Mutating an antibody Fv against translation initiation factor IF-1

The starting design is an antibody Fv modelled against translation initiation factor IF-1 from Chlorobium luteolum.

Target: MAKEEAIEIEGVILEALPNAQFKVKLENSLEVLAHVSGKIRMHYIRILPGDKVKVQISPYDISKGRITYRYK

Starting design: VH: QVQLVQSGAEVKKPGASVKVSCKASGYDFLKYSMHWVRQAPGQRLEWMGDIIPRKAIIGYNQKFKGRVTITRDTSASTAYMELSSLRSEDTAVYYCARRYNNSLDSWGQGTLVTVSS VL: DIVMTQSPLSLPVTPGEPASISCRSRQSLLDYEDDNNFAWYLQKPGQSPQLLIYKASNRFSGVPDRFSGSGSGTDFTLKISRVEAEDVGVYYCFQRMRKPYTFGGGTKLEIK

Here is the predicted structure of the unmutated complex.
């Protein structure tokens, strides 16, 4: 059975929060709470306010997401 | 089974607008993004934009900024792409495609839009 | 925009022989999930594009196993082990790493 696919979108980090969470502003002004994926920790990537990121959002709960890449 | 059925071919004059529809069936329209891609004669495929239907979250290719409007009607499971201020260079086949499993897996049949004087 | 460069532009092949198509991205398409945001499509004459390979190396459902994809990051290859007449058309690579998403210029596969 194929895994249910997350929705992907781009956004900008507004604020870093405790426990590796971030407030992210999506392209049309929607704000979501996003966490970093476990693989980001293995790559030692720092994510800062103003960074542009790729975010995976569940189609069932679009208020939360997971950051999968930081663009330069 | 997933189907994307697009509206029929259109002939337009320069300066006019065209609105192409894409009716989805066989899956939950709200769960997956819909993309618009065009192909001018003899040219490569060109991504125009996408929409996440549940909240109408839209991304546009900046090449088309100001001329493309992507919308949807959730009750009709239908996405729309409107291109304004048409030029002869906009003559192309316009496709809708659904994203599933990290790829555009289902494509509409295409809509030929011809822009001529 | 991420430029995608395909080679060759035209690929005449004798039926039953192998074919190889390359695509180069100016920027890495590998994300932090170790997925390549890269796909191969085939557009047969008069038809809509159809998905062949996603995530650089995964065959889409129903695609014959004579098609294989390889590569990671910036360099990607599509191979057809034994070309059949139904394989004619234009092959496009595609990146979904960064908007605007972009296609390669295409490789036209023809039967000699």
């Amino acid at each position: 059975m194929a895994k249910e696919e997350a929705i992907e979108i781009e956004g900008v980090i507004l604020e870093a929060l405790p426990n590796a969470q971030f407030k992210v502003k999506l392209e049309n002004s929607l704000e979501v709470l996003a966490h970093v994926s476990g693989k980001i920790r293995m790559h030692y990537i720092r994510i800062l306010p103003g960074d542009k990121v790729k975010v995976q959002i569940s189609p069932y709960d679009i208020s939360k997401g997971r950051i999968t890449y930081r663009y330069k | 089974q997933v189907q994307l059925v697009q509206s029929g071919a259109e002939v337009k004059k320069p300066g006019a607008s065209v609105k192409v529809s894409c009716k989805a069936s066989g899956y939950d329209f709200l769960k997956y993004s819909m993309h618009w891609v065009r192909q001018a004669p003899g040219q490569r495929l060109e991504w125009m934009g996408d929409i996440i239907p549940r909240k109408a979250i839209i991304g546009y290719n900046q090449k088309f900024k100001g001329r493309v409007t992507i919308t949807r009607d959730t009750s009709a499971s239908t996405a729309y792409m409107e291109l304004s201020s048409l030029r002869s260079e906009d003559t192309a086949v316009y496709y809708c495609a659904r994203r599933y499993n990290n790829s555009l897996d289902s494509w509409g049949q295409g809509t030929l839009v011809t822009v001529s004087s | 925009d991420i430029v995608m460069t395909q080679s060759p532009l035209s690929l005449p092949v004798t039926p039953g022989e192998p074919a190889s198509i390359s695509c180069r991205s100016r920027q890495s398409l590998l994300d932090y999930e170790d997925d390549n945001n890269f796909a191969w499509y085939l557009q047969k004459p008069g038809q809509s594009p159809q998905l062949l390979i996603y995530k650089a190396s995964n065959r889409f459902s129903g695609v014959p196993d004579r098609f294989s994809g390889s590569g990671s990051g910036t360099d990607f290859t599509l191979k057809i082990s034994r070309v059949e007449a139904e394989d004619v058309g234009v092959y496009y690579c595609f990146q979904r790493m960064r908007k605007p998403y972009t296609f390669g210029g295409g490789t036209k596969l023809e039967i000699k």

Numbering is sequential along each chain. Binder residues are marked HC (heavy chain) or LC (light chain), and unmarked residues are the target's. The heavy chain meets the target around E5 to I9 and the loop from P59 to I62. The light chain's first CDR loop lies against I40, I45 and the strand from R66 to R70, while its third reaches E8, E10, K54 and Y71.

All structures and binding outcomes here come from computational prediction, not from measurement. Each variant is made from the running best and compared with it.

1. Problem: LC Y32 packs against I40, I45, T68, Y69 and R70 and hydrogen bonds to the backbone of T68 and R70. Is this binder improved by LC Y32E? Solution: It appears not; predicted binding worsens. The variant cannot be placed reliably on the target. A charged carboxylate is probably a poor substitute for a ring lying against two isoleucines.

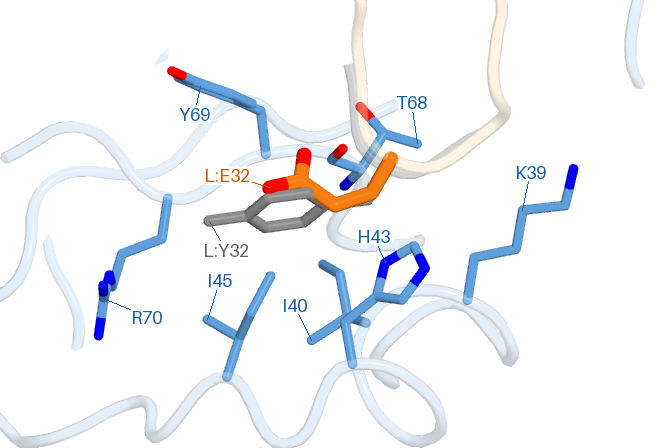
LC Y32E near target I40, I45, T68 and Y69, with the old side chain gray, the new one orange and target residues blue. Here and below, any dashes link polar atoms that lie close in one sampled model; the discussion ignores those that don't recur across predictions.

2. Problem: LC K99 rests against E10 and hydrogen bonds to it through its own backbone. What consequence does LC K99R have for binding? Solution: Essentially none is predicted. Arginine keeps both contacts, touches I9 and forms a salt bridge with E27. That ion pair may only repay the cost of displacing water. The starting design stays.

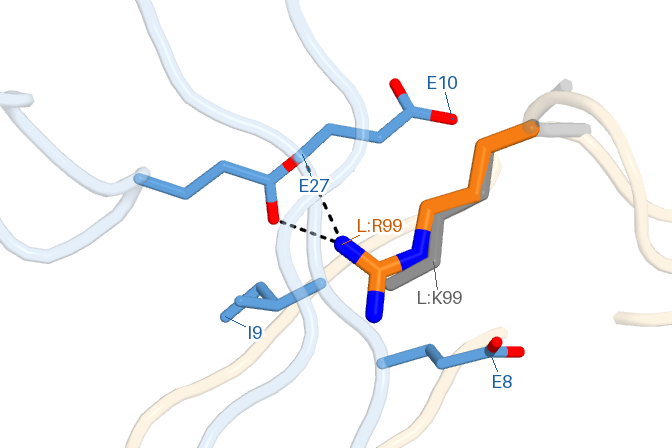
LC K99R beside target I9, E10 and E27.

3. Problem: HC K31 packs against Y60 and hydrogen bonds to it. Compared with the running best, does the HC K31I version bind better? Solution: No, predicted binding declines, and no dependable binding position emerges. Isoleucine's side chain cannot hydrogen bond, so the polar link to Y60 may be what is missed.

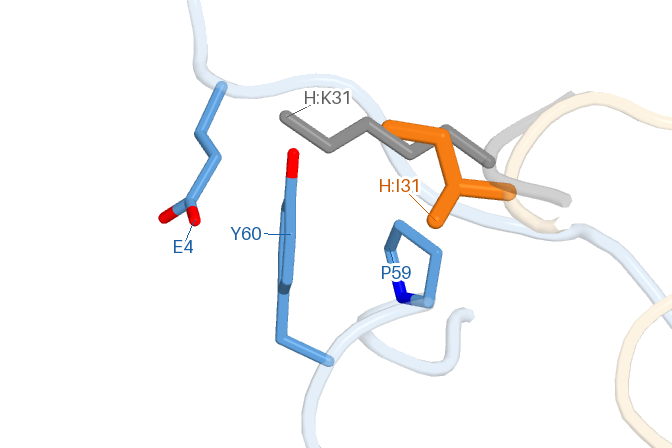
HC K31I beside target P59 and Y60.

4. Problem: HC Y100 grazes E5, and LC N37 lies at the fringe of E8 and K54. How is the thermodynamic favourability of binding affected by HC Y100R with LC N37H? Solution: It is predicted to go up, and both mutations enter the running best. The histidine packs against K54, while the arginine still only grazes E5. Closer packing or positive charge near the acidic helix could be responsible; this variant cannot separate them.

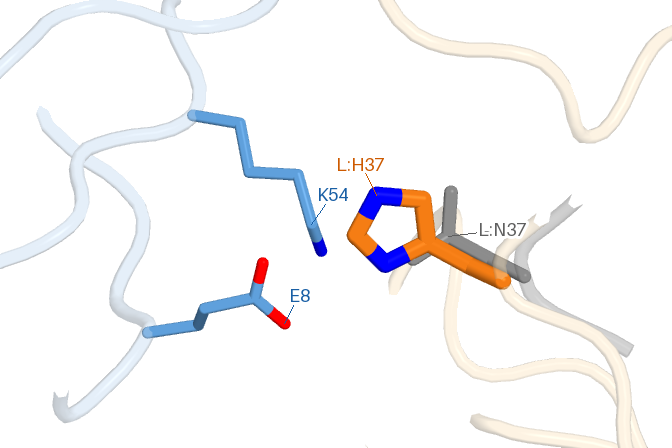
LC N37H beside target E8 and K54.

5. Problem: HC N101 shares a backbone-to-backbone hydrogen bond with E4. Does HC N101R improve the binder? Solution: It appears not; predicted binding hardly changes, so the mutation is set aside. Arginine keeps that bond and adds a salt bridge with E4, and LC D35 gains one with K3. The contacts do not explain why these bring no benefit.

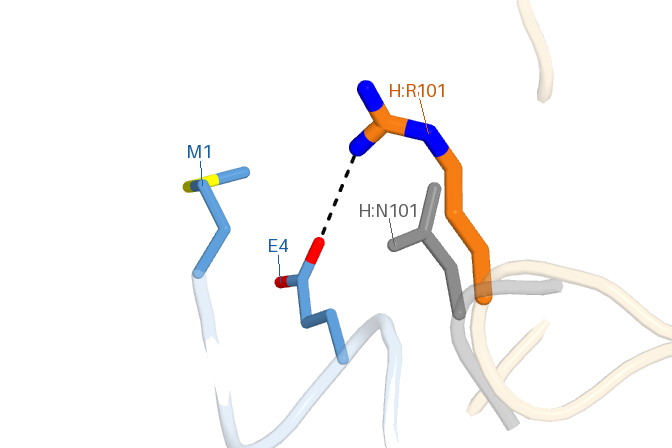
HC N101R beside target M1 and E4.

6. Problem: HC I52 packs against I7 and I9, HC R99 now hydrogen bonds to the backbone of A6, and HC N102 brushes E8. What consequence do HC I52T, R99E and N102S together have? Solution: Predicted binding becomes stronger, and all three are carried forward. The threonine still touches I7, while the glutamate and serine only skim E8. LC R96 trades its salt bridge with E8 for packing and a hydrogen bond to that residue's backbone, and LC D31 no longer holds its negative charge close to E8. Relief of that repulsion may help, but no single mutation can be credited.

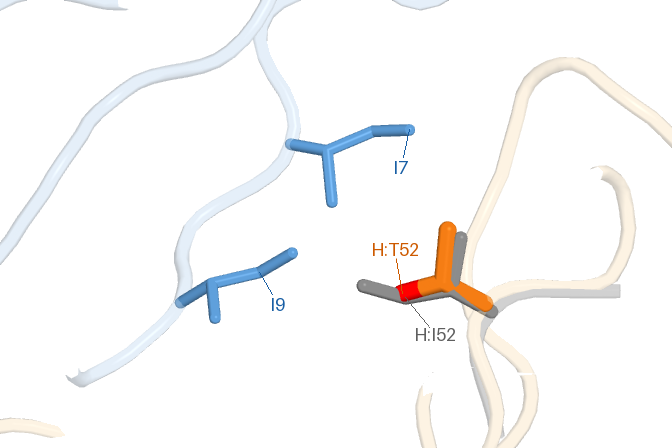
HC I52T beside target I7 and I9.

7. Problem: HC A56 is at the edge of N28, and LC Y32 lies against I40, I45, T68 and Y69. Does the version with HC A56N and LC Y32M bind better than the running best? Solution: No, computed binding declines. The asparagine remains peripheral, and methionine keeps the tyrosine's contacts and also touches R70. Elsewhere, LC K99 loses its backbone bond to E10, although a repulsion between HC D50 and E27 also disappears. A flexible chain may fill the site less well than a ring, but either mutation could be at fault.

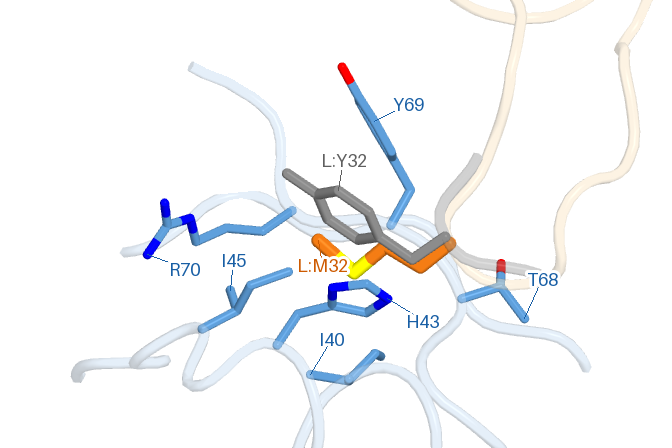
LC Y32M among target I40, I45, T68, Y69 and R70.

8. Problem: In the present running best, HC N101 makes only glancing contact with E4. How does HC N101R affect the favourability of binding in this setting? Solution: It goes up in the prediction, and the arginine is kept. It packs against E4 and forms a salt bridge with it, and LC D35 again pairs with K3. Since the same mutation was neutral in variant 5, its value seems to depend on the mutations adopted in variant 6, perhaps through how the loop sits.

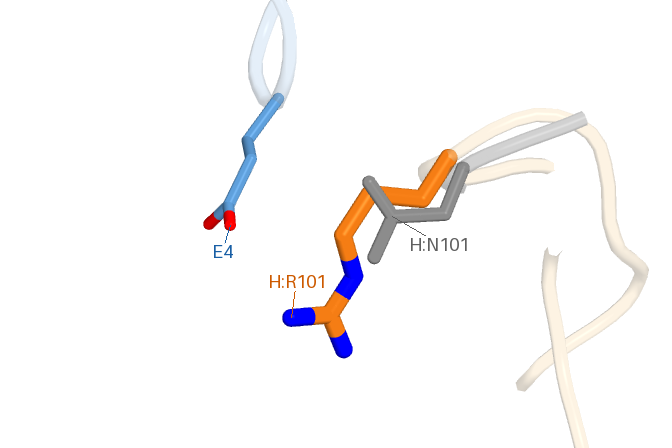
HC N101R beside target E4.

9. Problem: HC R101 has its salt bridge with E4, and LC D31 packs against Y69. Is the binder improved by HC R101M with LC D31E? Solution: It appears not; predicted binding worsens sharply, with no trustworthy placement on the target. Methionine cannot form the ion pair, and the longer glutamate may fit badly beside Y69, but their shares of the loss are unknown.

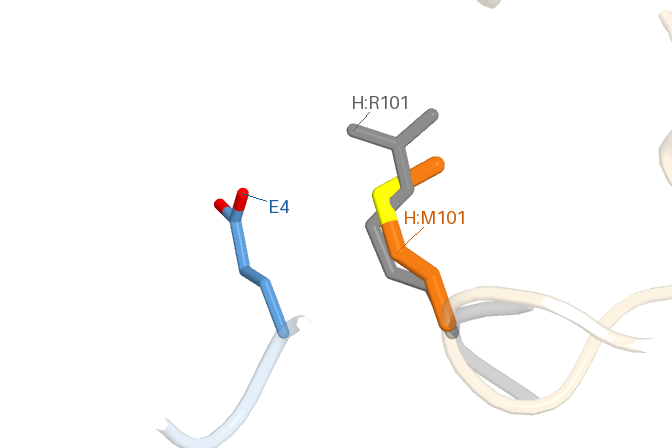
HC R101M beside target E4, with the variant laid onto the earlier design's pose.

10. Problem: HC R101 pairs with E4, and LC Y32 spans I40, I45 and T68 to R70. What consequence do HC R101H and LC Y32V have? Solution: Predicted binding becomes much weaker. Histidine touches E4 without a salt bridge. Valine reaches only K39, I40 and T68, and the tyrosine's hydrogen bonds are gone. Both losses plausibly contribute.

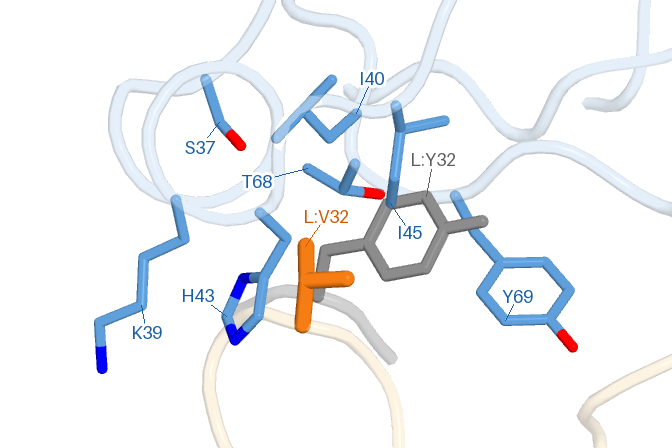
LC Y32V near target K39, I40, I45 and T68.

11. Problem: The heavy chain has its own tyrosine at position 32, which hydrogen bonds to E5. Does the HC Y32F version bind better than the running best? Solution: No, modelled binding is on a par, and the tyrosine stays. Without the hydroxyl, the ring scarcely meets E5, which suggests that this hydrogen bond contributes little.

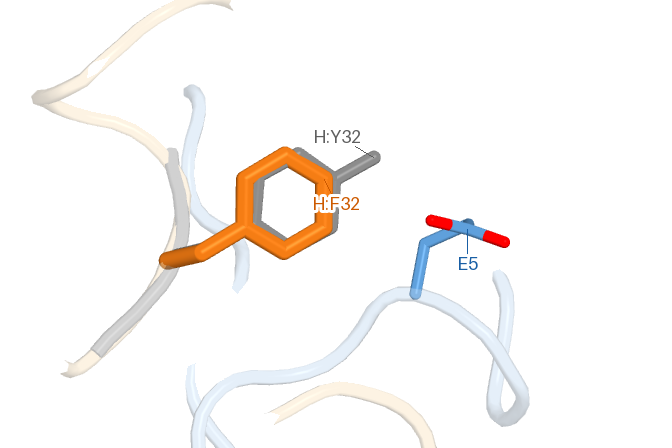
HC Y32F beside target E5.

12. Problem: HC A56 sits at the margin of N28, and LC H37 packs against K54. How is the favourability of binding affected by HC A56D with LC H37F? Solution: It is predicted to fall steeply. The aspartate stays marginal, and phenylalanine packs against both E8 and K54. However, LC R96 loses its backbone bond to K54, and HC R54 loses contact with I62. A nonpolar ring may sit poorly between charged residues, or the new acid may be unwelcome near E27.

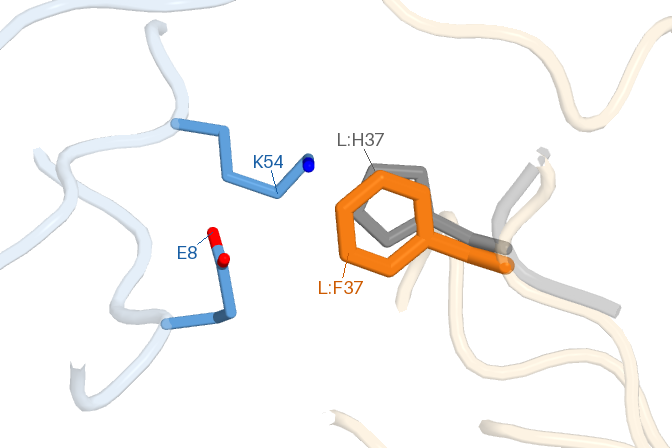
LC H37F beside target E8 and K54.

13. Problem: LC R96 packs against E8 and hydrogen bonds to its backbone. Its own backbone bonds to K54, whose positive charge lies near the arginine's. Is the binder improved by LC R96S? Solution: It appears so, according to the prediction, and the serine joins the running best. Only the backbone bond to K54 remains. Removing the repulsion likely outweighs losing the contacts with E8.

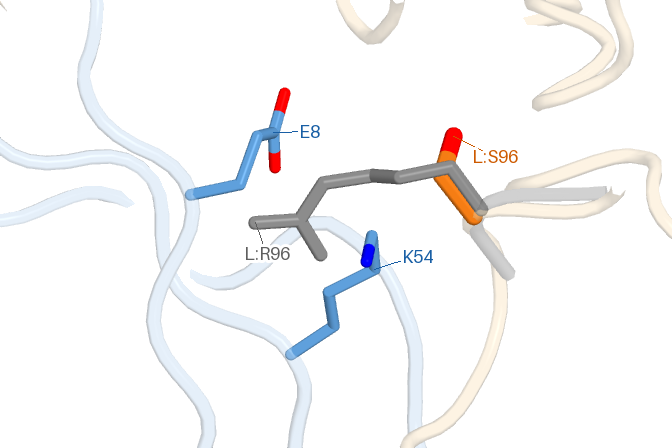
LC R96S beside target E8 and K54.

14. Problem: HC K31 packs against P59 and Y60 and hydrogen bonds to Y60, and HC G59 just reaches E27. LC M97 rests on Y69, with backbone bonds to K54 and Y71. What follows from combining HC K31I, HC G59R and LC M97I? Solution: Computed binding becomes far weaker. Both isoleucines keep the earlier contacts, except for the hydrogen bond to Y60. The arginine forms salt bridges with E10 and E27 but approaches the like-charged K52. HC K31I is a suspect, given variant 3, though the others may add to the loss.

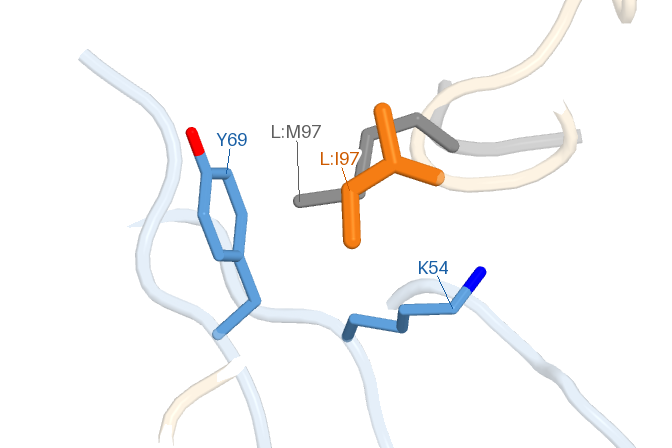
LC M97I beside target K54 and Y69.

15. Problem: LC D35 forms a salt bridge with K3, and LC R98 lies against Y71, close to the positive K52. Does the version with LC D35P and LC R98Y bind better than the running best? Solution: No, predicted binding declines greatly, and the complex has no reliable arrangement. Proline removes the charge and may distort the loop carrying LC Y32, although the tyrosine replacing LC R98 could also be responsible.

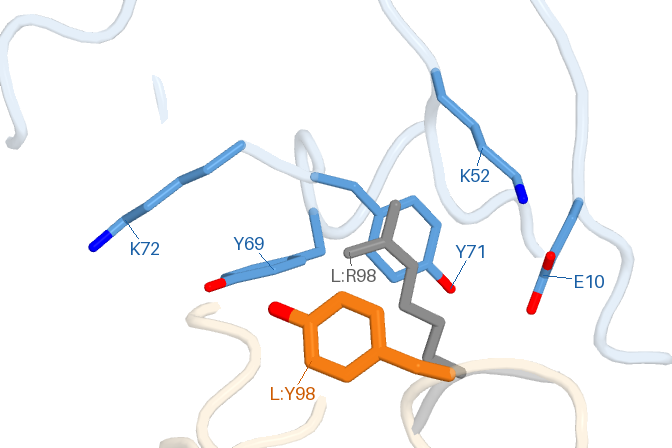
LC R98Y near target K52 and Y71, with the variant laid onto the earlier design's pose.

16. Problem: HC R100 now forms a salt bridge with E5, HC R101 has one with E4, and LC R98 lies against Y71, near K52. How do HC R100K, HC R101G and LC R98N affect the favourability of binding? Solution: It drops a long way in the prediction. The lysine only brushes E4, and glycine offers it just a backbone hydrogen bond. Asparagine keeps the Y71 contact without the repulsion, and LC E33 gains packing against S37. Losing both salt bridges probably outweighs these gains, though no mutation is isolated.

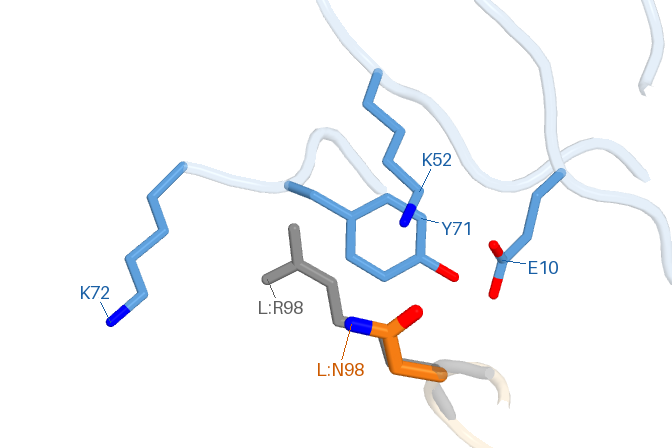
LC R98N near target K52 and Y71.

The overall best is variant 13, carrying HC I52T, R99E, Y100R, N101R and N102S with LC N37H and R96S. Its interface is confidently modelled, and its predicted binding is far better than the starting design's.

Final design: VH: QVQLVQSGAEVKKPGASVKVSCKASGYDFLKYSMHWVRQAPGQRLEWMGDITPRKAIIGYNQKFKGRVTITRDTSASTAYMELSSLRSEDTAVYYCARERRSSLDSWGQGTLVTVSS VL: DIVMTQSPLSLPVTPGEPASISCRSRQSLLDYEDDNHFAWYLQKPGQSPQLLIYKASNRFSGVPDRFSGSGSGTDFTLKISRVEAEDVGVYYCFQSMRKPYTFGGGTKLEIK

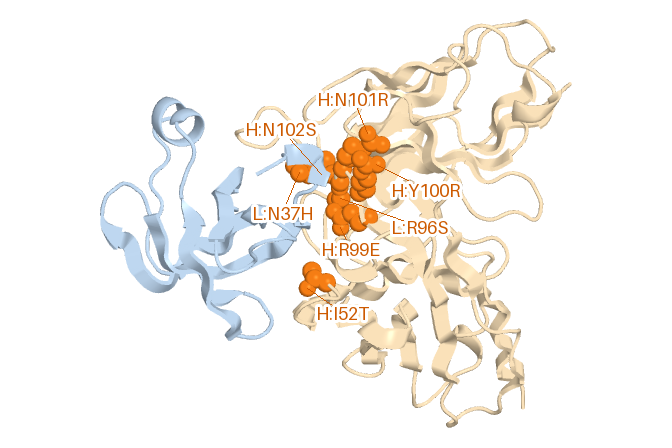
The whole final complex, with the target pale blue, the binder pale orange and the side chains that differ from the start as orange spheres.

What does this target want from a binder? The predictions favor a tyrosine at LC 32, spanning I40, I45 and T68 to R70, and a lysine at HC 31 that both packs against and hydrogen bonds to Y60. They favor arginines at HC 100 and HC 101 facing the acidic E5 and E4, though only the latter is tested alone, and its benefit depends on the surrounding sequence. Beside K54 they favor a small, uncharged residue at LC 96 and, less certainly, histidine at LC 37. The best design also keeps LC E33, LC D34 and LC D35 paired with R66, K39 and K3, and backbone bonds from LC 96, LC 97 and LC 99 to K54, Y71 and E10.

The predictions argue against positive charge beside K54, an acid at LC 32, and giving up the ion pairs with the target's acidic helix. They also warn against trusting every added salt bridge, since reaching E27 from LC 99 brings no predicted gain.